Researcher: How does a small protein hold a helical surface where leucines, valines and phenylalanines lie beside charged and polar side chains? That is the problem posed by the ESAT-6-like protein SAG0230 of Streptococcus agalactiae serotype V.

The target sequence is: MSQIKLTPEELRISAQKYTTGSQSITDVLTVLTQEQAVIDENWDGTAFDSFEAQFNELSPKITQFAQLLEDINQQLLKVADVVEQTDSDIASQINK

The starting design, an 87-residue minibinder, is: MKEVVRLIREFIDYLITLLDIIDARISPSNRAKIKSHSEFLLDKVGAIREAVKVMVAASGYVPELERNVKGLEEVEEKLRKILKKSN

Predicted starting complex, target first:
């Protein structure tokens, strides 16, 4: 039976998920932005104009969300460093 | 946090609508490009879902955020359906 530990390592694993999610949001926006003209040509141009306007309104807000995830990543990495430095005298809790 | 939850929901709704349109318009002329984009998007949406799941675990009782995880799963399922049709 596995135990969940809130160690510096677990904090860094969680932080990695935030920064990976942040980059993935950015990658999705890039694909949608770069390929909209190709999609529009192959689908329904008149309906797509309204849909493109919705994307242009959402894109900067979704970029802000990506930045939030990156900020959380940086905050968790700082917490992990502080915990590791504070617990350095308690090396028996970290078997390295 | 309320504004971030609403933003994620709007993004999910946009993606669901887009994927429904794509699913209805798959053709021999666009099949390879749709497959490539759908594979890329499926991987990235999965990573986004994992980030939101960590937010749910860290934030406690935020039902709207939990619903966003399910919405991202729905996006992933629609992408998988598109991939089956694009093979």
């Amino acid at each position: 039976m596995s135990q969940i530990k809130l160690t510096p390592e677990e904090l860094r694993i969680s932080a990695q998920k935030y920064t990976t999610g942040s980059q993935s949001i950015t990658d999705v926006l890039t694909v949608l932005t770069q390929e909209q003209a190709v999609i529009d040509e192959n689908w329904d141009g008149t309906a797509f104009d309204s849909f493109e306007a919705q994307f242009n309104e959402l894109s900067p807000k979704i970029t802000q969300f990506a930045q939030l995830l990156e900020d959380i990543n940086q905050q968790l990495l700082k917490v992990a460093d502080v915990v590791e430095q504070t617990d350095s005298d308690i090396a028996s809790q970290i078997n390295k | 946090m309320k504004e971030v939850v609403r933003l994620i929901r709007e993004f999910i709704d946009y993606l669901i609508t887009l994927l429904d349109i794509i699913d209805a318009r798959i053709s021999p002329s666009n099949r390879a490009k749709i497959k490539s984009h759908s594979e890329f998007l499926l991987d990235k949406v999965g990573a986004i879902r994992e980030a939101v799941k960590v937010m749910v675990a860290a934030s406690g009782y935020v039902p709207e955020l939990e619903r966003n995880v399910k919405g991202l799963e729905e996006v992933e399922e629609k992408l998988r359906k598109i991939l089956k049709k694009s093979n």

Modeller: All structures and outcomes here are computed rather than measured, with binding inferred from predicted complexes. The binder's first helix lies against hydrophobic target residues such as L32, F51 and I62. Its second meets a more polar stretch, including the target's K17, S24, D27 and E35.

Researcher: Do the binder changes Y14->F, T17->M and V52->F together weaken or strengthen its grip?

Modeller: Neither; the predicted grip is essentially unchanged. F14 keeps the target's F51 and F55 but loses L32, Q54 and L58. M17 meets target F51 as threonine does, and F52 reaches target F65 more fully than valine. Gains and losses may cancel, and the starting design remains the current lead.

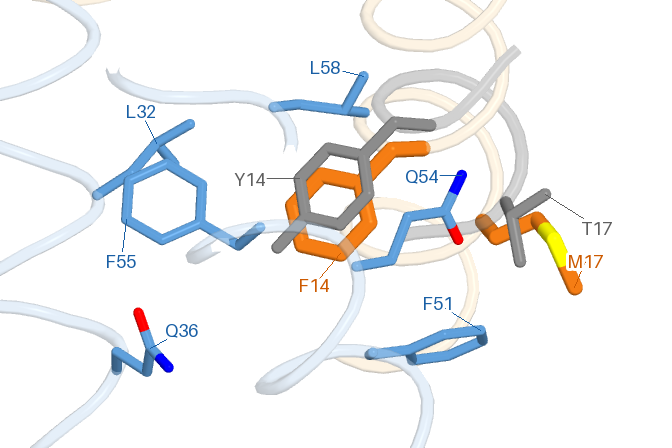
Y14->F and T17->M near target L32, F51 and F55, with old side chains gray, new ones orange and target residues blue. These views use one predicted model apiece and draw its polar contacts as dashes; the discussion ignores those that don't recur across predictions.

Researcher: True or false: A51->M would cost some binding.

Modeller: True, and the predicted loss is large, so it is dropped. A51, on the second helix, only grazes the target's K17, Y18, G21 and L69. With methionine, this variant has no reliable placement on the target, so its contacts cannot explain the loss.

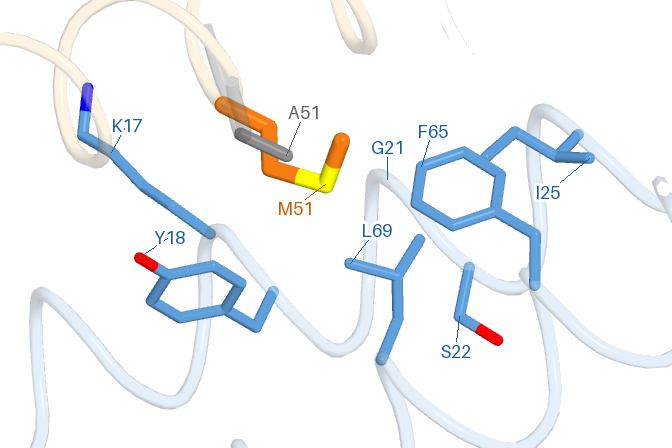
A51->M near target K17, Y18, G21 and L69.

Researcher: Is the variant with Y14->I, T17->L and K33->V a gain or a loss?

Modeller: A large predicted loss. In the current lead, Y14 sits among the target's L32, F51, Q54, F55 and L58, T17 meets target F51, and K33 meets target V38. The variant's binding position is uncertain. Losing the aromatic ring is a plausible cause, but that change is not isolated.

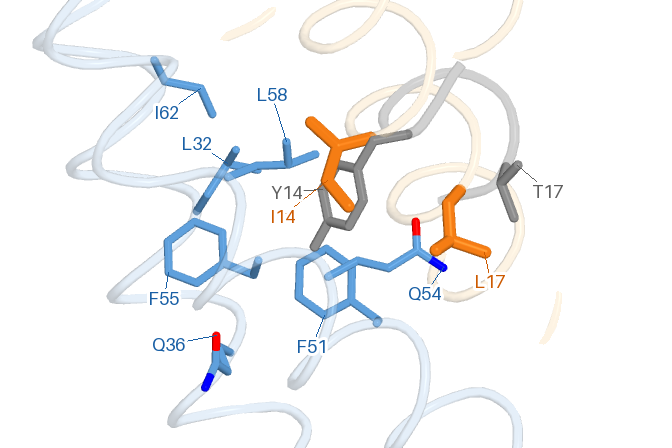
Y14->I and T17->L near target L32, F51, F55 and L58.

Researcher: Would F40->K, K44->G and V54->K make binding worse or better?

Modeller: Far worse, as modelled, with no dependable complex. The changes remove F40's ring from target D27 and V31, and K44's salt bridge to that aspartate. They also put a positive charge where V54 rests on target K17 and Y18. Lost packing and repulsion could both contribute.

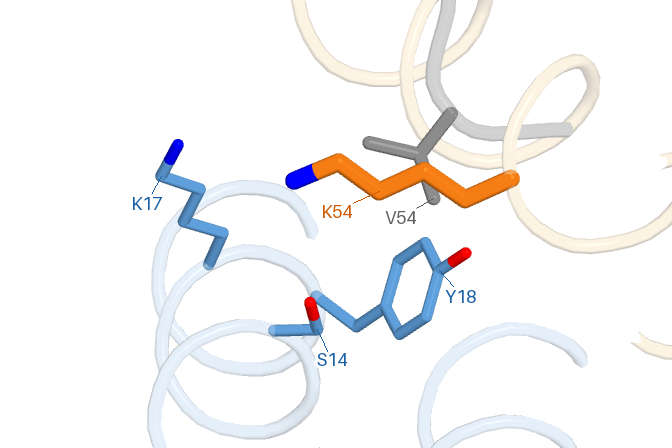
V54->K near target S14, K17 and Y18.

Researcher: Does N30->Q weaken or strengthen the grip?

Modeller: It probably weakens the predicted grip, so the starting design stays. N30 lies in a binder loop without a consistent target contact, and the longer glutamine just brushes target N42. That does little to explain the result.

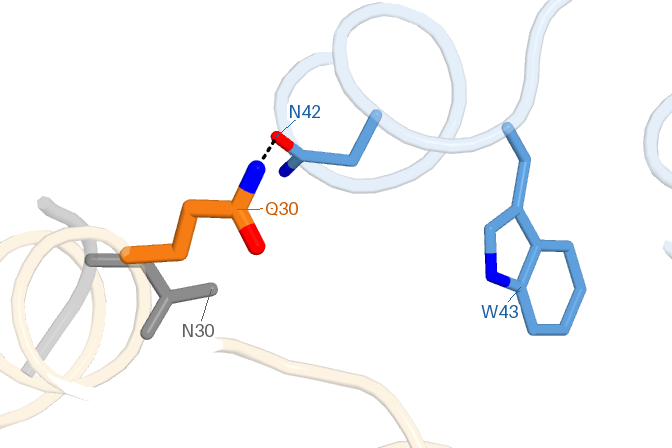
N30->Q near target N42 and W43.

Researcher: True or false: A47->N would cost some binding.

Modeller: False; it gains predicted binding and becomes the current lead. Alanine, on the second helix, hardly reaches the target's T20, G21 and S24. Asparagine rests against T20 and hydrogen-bonds to S24, suggesting that its amide suits this hydroxyl-bearing patch.

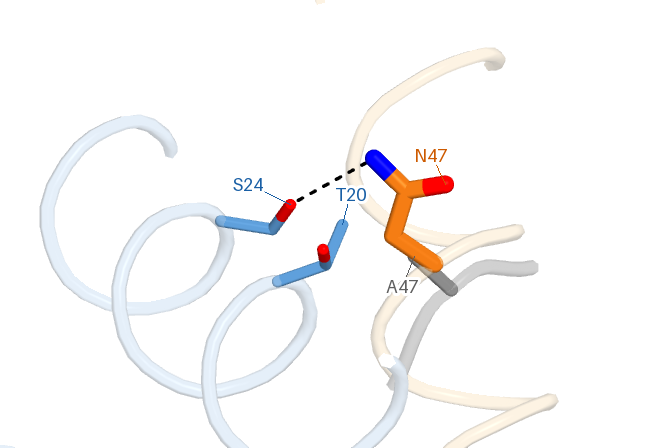
A47->N near target T20 and S24.

Researcher: Are F11->W, H37->Y and L41->I together a gain or a loss?

Modeller: A large computed loss. In the current lead, F11 contacts target V28 and I62, H37 hydrogen-bonds to target E35, and L41 covers target V28 and V31. The variant cannot be placed with confidence. Larger rings or altered branching may fit poorly, but no single change can be blamed.

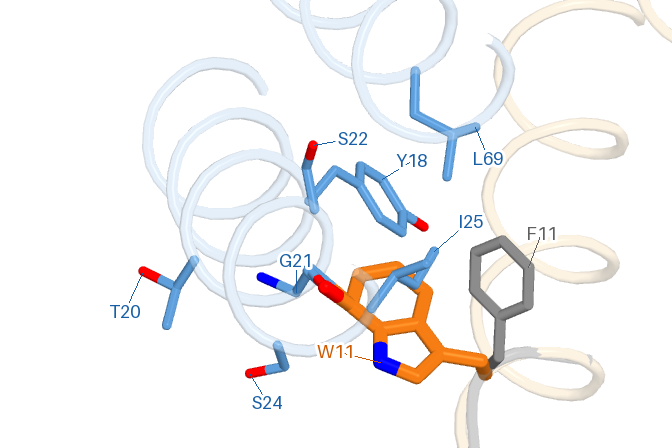
F11->W, with the old binder laid onto the new pose, near target Y18, G21, I25 and L69.

Researcher: Would V4->G, I8->L and A51->M make binding worse or better?

Modeller: Better, in the prediction, and all three join the current lead. M51 now lies against the target's K17, Y18, G21 and L69, which alanine only skims. Binder positions 4 and 8 loosen their contact with target F65, and E50 loses its salt bridge to target K17. A51->M alone fares badly in the starting design, so its fit seems to depend on context: G4, L8, N47 or some combination.

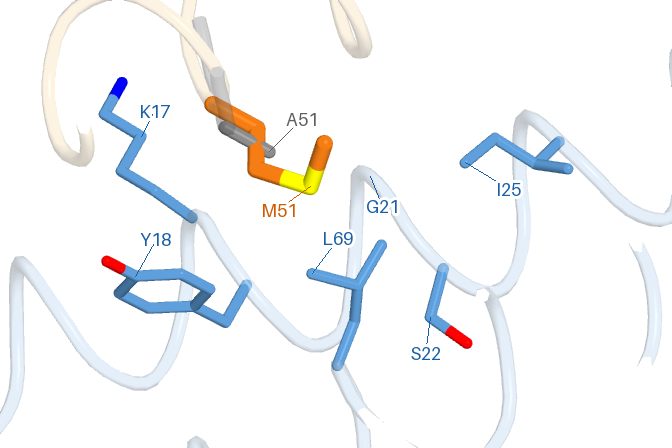
A51->M near target K17, Y18, G21, I25 and L69.

Researcher: Do R25->S, N47->L and V54->S weaken or strengthen the grip?

Modeller: Neither, as modelled, so they are not kept. S25 gives up target W43, L47 keeps target T20 without the hydrogen bond to S24, and S54 retains only target K17. New contacts from the binder's N30 and I34 to target V38 may compensate.

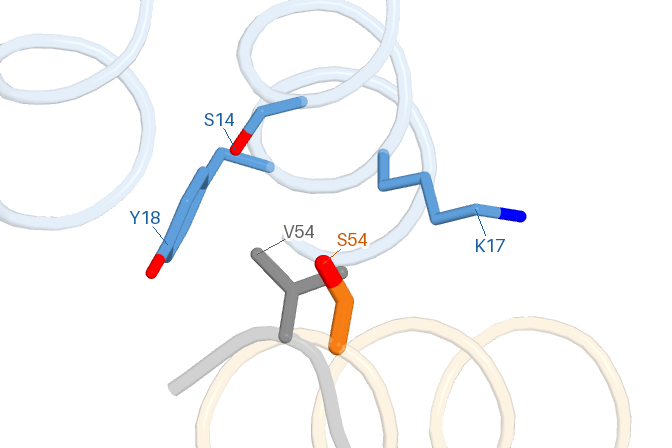
V54->S near target S14, K17 and Y18.

Researcher: True or false: F11->L, K33->R and S86->V would cost some binding.

Modeller: False; predicted binding improves, and this becomes the current lead. The smaller L11 keeps target I62 and trades V28, L29 and L32 for L58. R33 holds target V38 and adds a salt bridge to E35, while position 86 makes no consistent contact either way. The charge pair or the repacking could explain the gain, but neither is isolated.

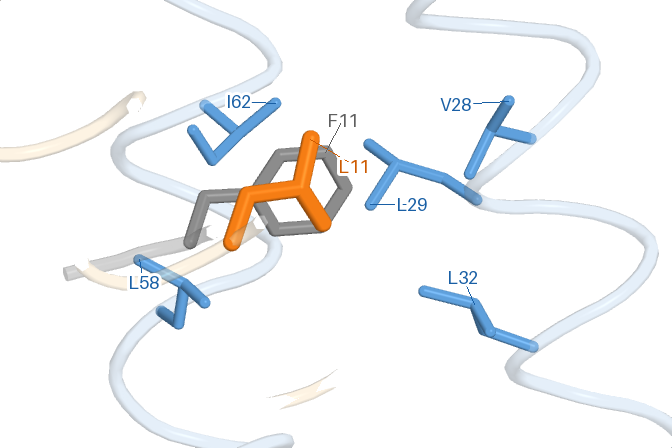
F11->L near target V28, L29, L32, L58 and I62.

Researcher: Is K44->G a gain or a loss?

Modeller: Seemingly a wash for predicted binding, so lysine stays. Glycine forfeits the salt bridge to target D27, and the binder's F40 loses contact with target D27 and V31. That charge pair appears dispensable here, perhaps because water competes for both charges.

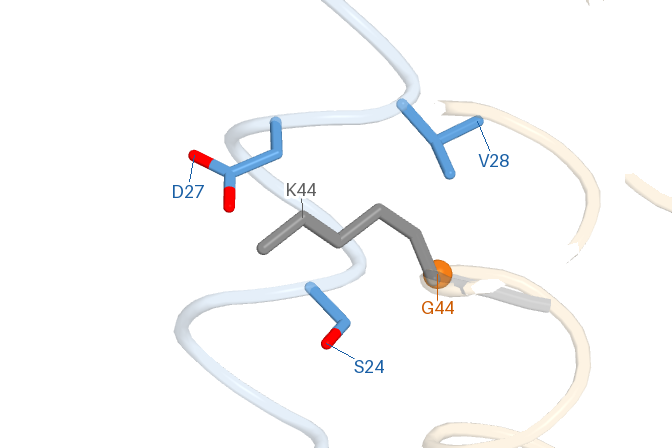
K44->G near target S24, D27 and V28.

Researcher: Would L7->T, Y14->F and F40->V make binding worse or better?

Modeller: Neither, by the prediction, and the current lead stands. T7 keeps target K61 and adds I62, while V40 keeps target V31 but loses D27. F14 loses tyrosine's hydrogen bond to target Q36 yet still sits among L32, F51 and F55, suggesting that the ring matters more than its hydroxyl.

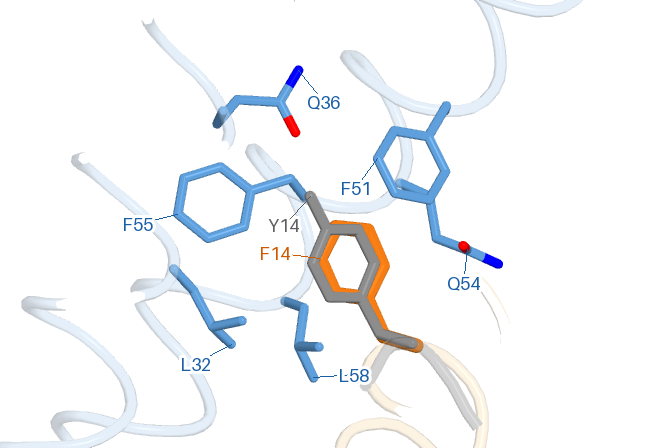
Y14->F near target L32, Q36, F51 and F55.

Researcher: Does E10->D weaken or strengthen the grip?

Modeller: The computed grip is essentially unchanged, so glutamate stays. This first-helix position touches target L58 with either acid. Keeping both charge and contact may be why the shorter side chain is tolerated.

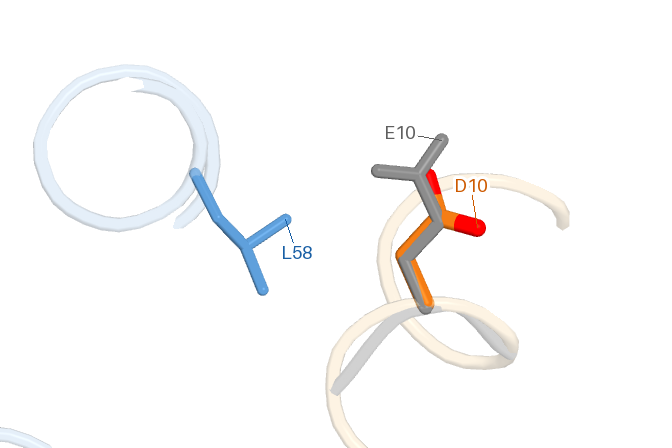
E10->D near target L58.

Researcher: True or false: L18->F, N47->G and G71->A would cost some binding.

Modeller: False; predicted binding is retained, though the current lead stays. F18 keeps target E35 and F51 and extends to L32 and I39. G47 loses the hydrogen bond to target S24, and position 71 has no consistent contact. The ring's wider packing might offset the lost bond.

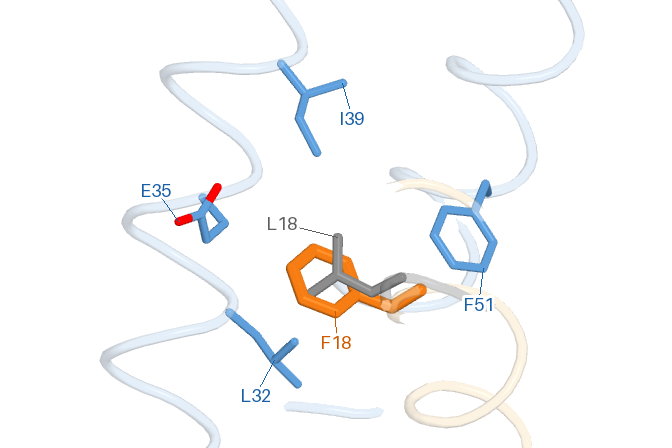
L18->F near target L32, E35, I39 and F51.

Researcher: Are R25->M, H37->D and E50->W a gain or a loss?

Modeller: Seemingly neither in the prediction, so they are not kept. M25 trades target W43 for I39. D37 loses histidine's hydrogen bonds to target Q34 and E35 and puts a negative charge near that glutamate. W50 gains packing against target K17, which may balance the cost.

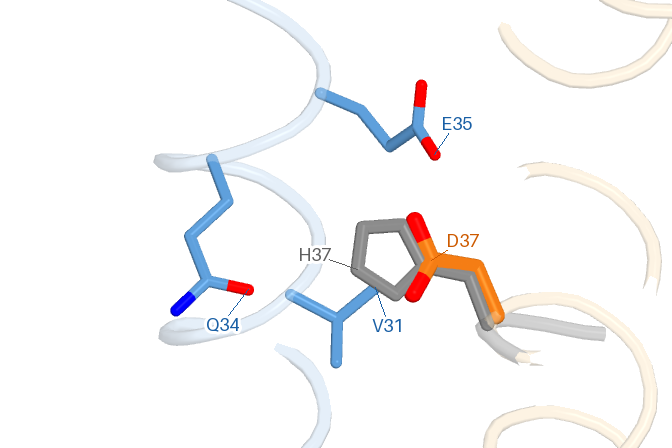
H37->D near target V31, Q34 and E35.

Researcher: Which design ranks highest overall?

Modeller: The one carrying V4->G, I8->L, F11->L, K33->R, A47->N, A51->M and S86->V. It is predicted to bind far better than the start, with a confidently modelled interface.

Its sequence is: MKEGVRLLRELIDYLITLLDIIDARISPSNRARIKSHSEFLLDKVGNIREMVKVMVAASGYVPELERNVKGLEEVEEKLRKILKKVN

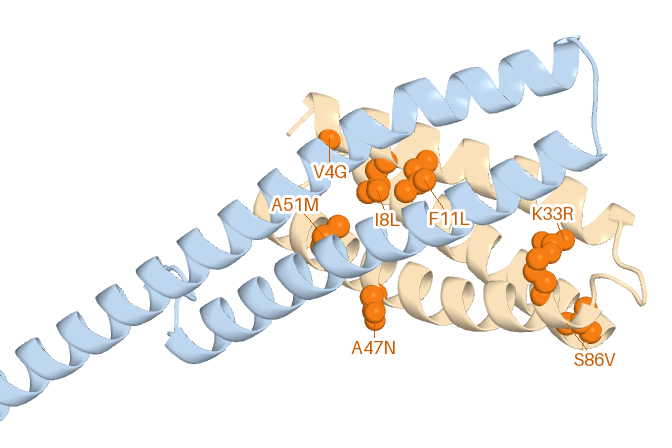
The whole final complex, target pale blue and binder pale orange, with side chains that differ from the start as orange spheres.

Researcher: What does this target want from a binder?

Modeller: The predictions favor a hydrophobic first-helix face, with L11, an aromatic ring at 14, L15, L18 and I21 covering the target's L32, F51, F55, L58 and I62. On the second helix, they favor nonpolar L41 and I48 against target V28 and I25, and M51 beside target Y18 and L69 when the surrounding sequence accommodates it. Polar partners complete that face: N47 for target S24, and R33 and H37 for target E35. Only N47 shows a predicted gain on its own, and even it can be replaced alongside other changes. Positions 10, 25 and 44 also look tolerant.

The predictions disfavor methionine at 51 in the otherwise unchanged start and, probably, glutamine at 30. They also disfavor the combinations that remove the ring at 14, enlarge the rings at 11 and 37, or put lysines at 40 and 54, though those warnings apply to each group of changes as a whole.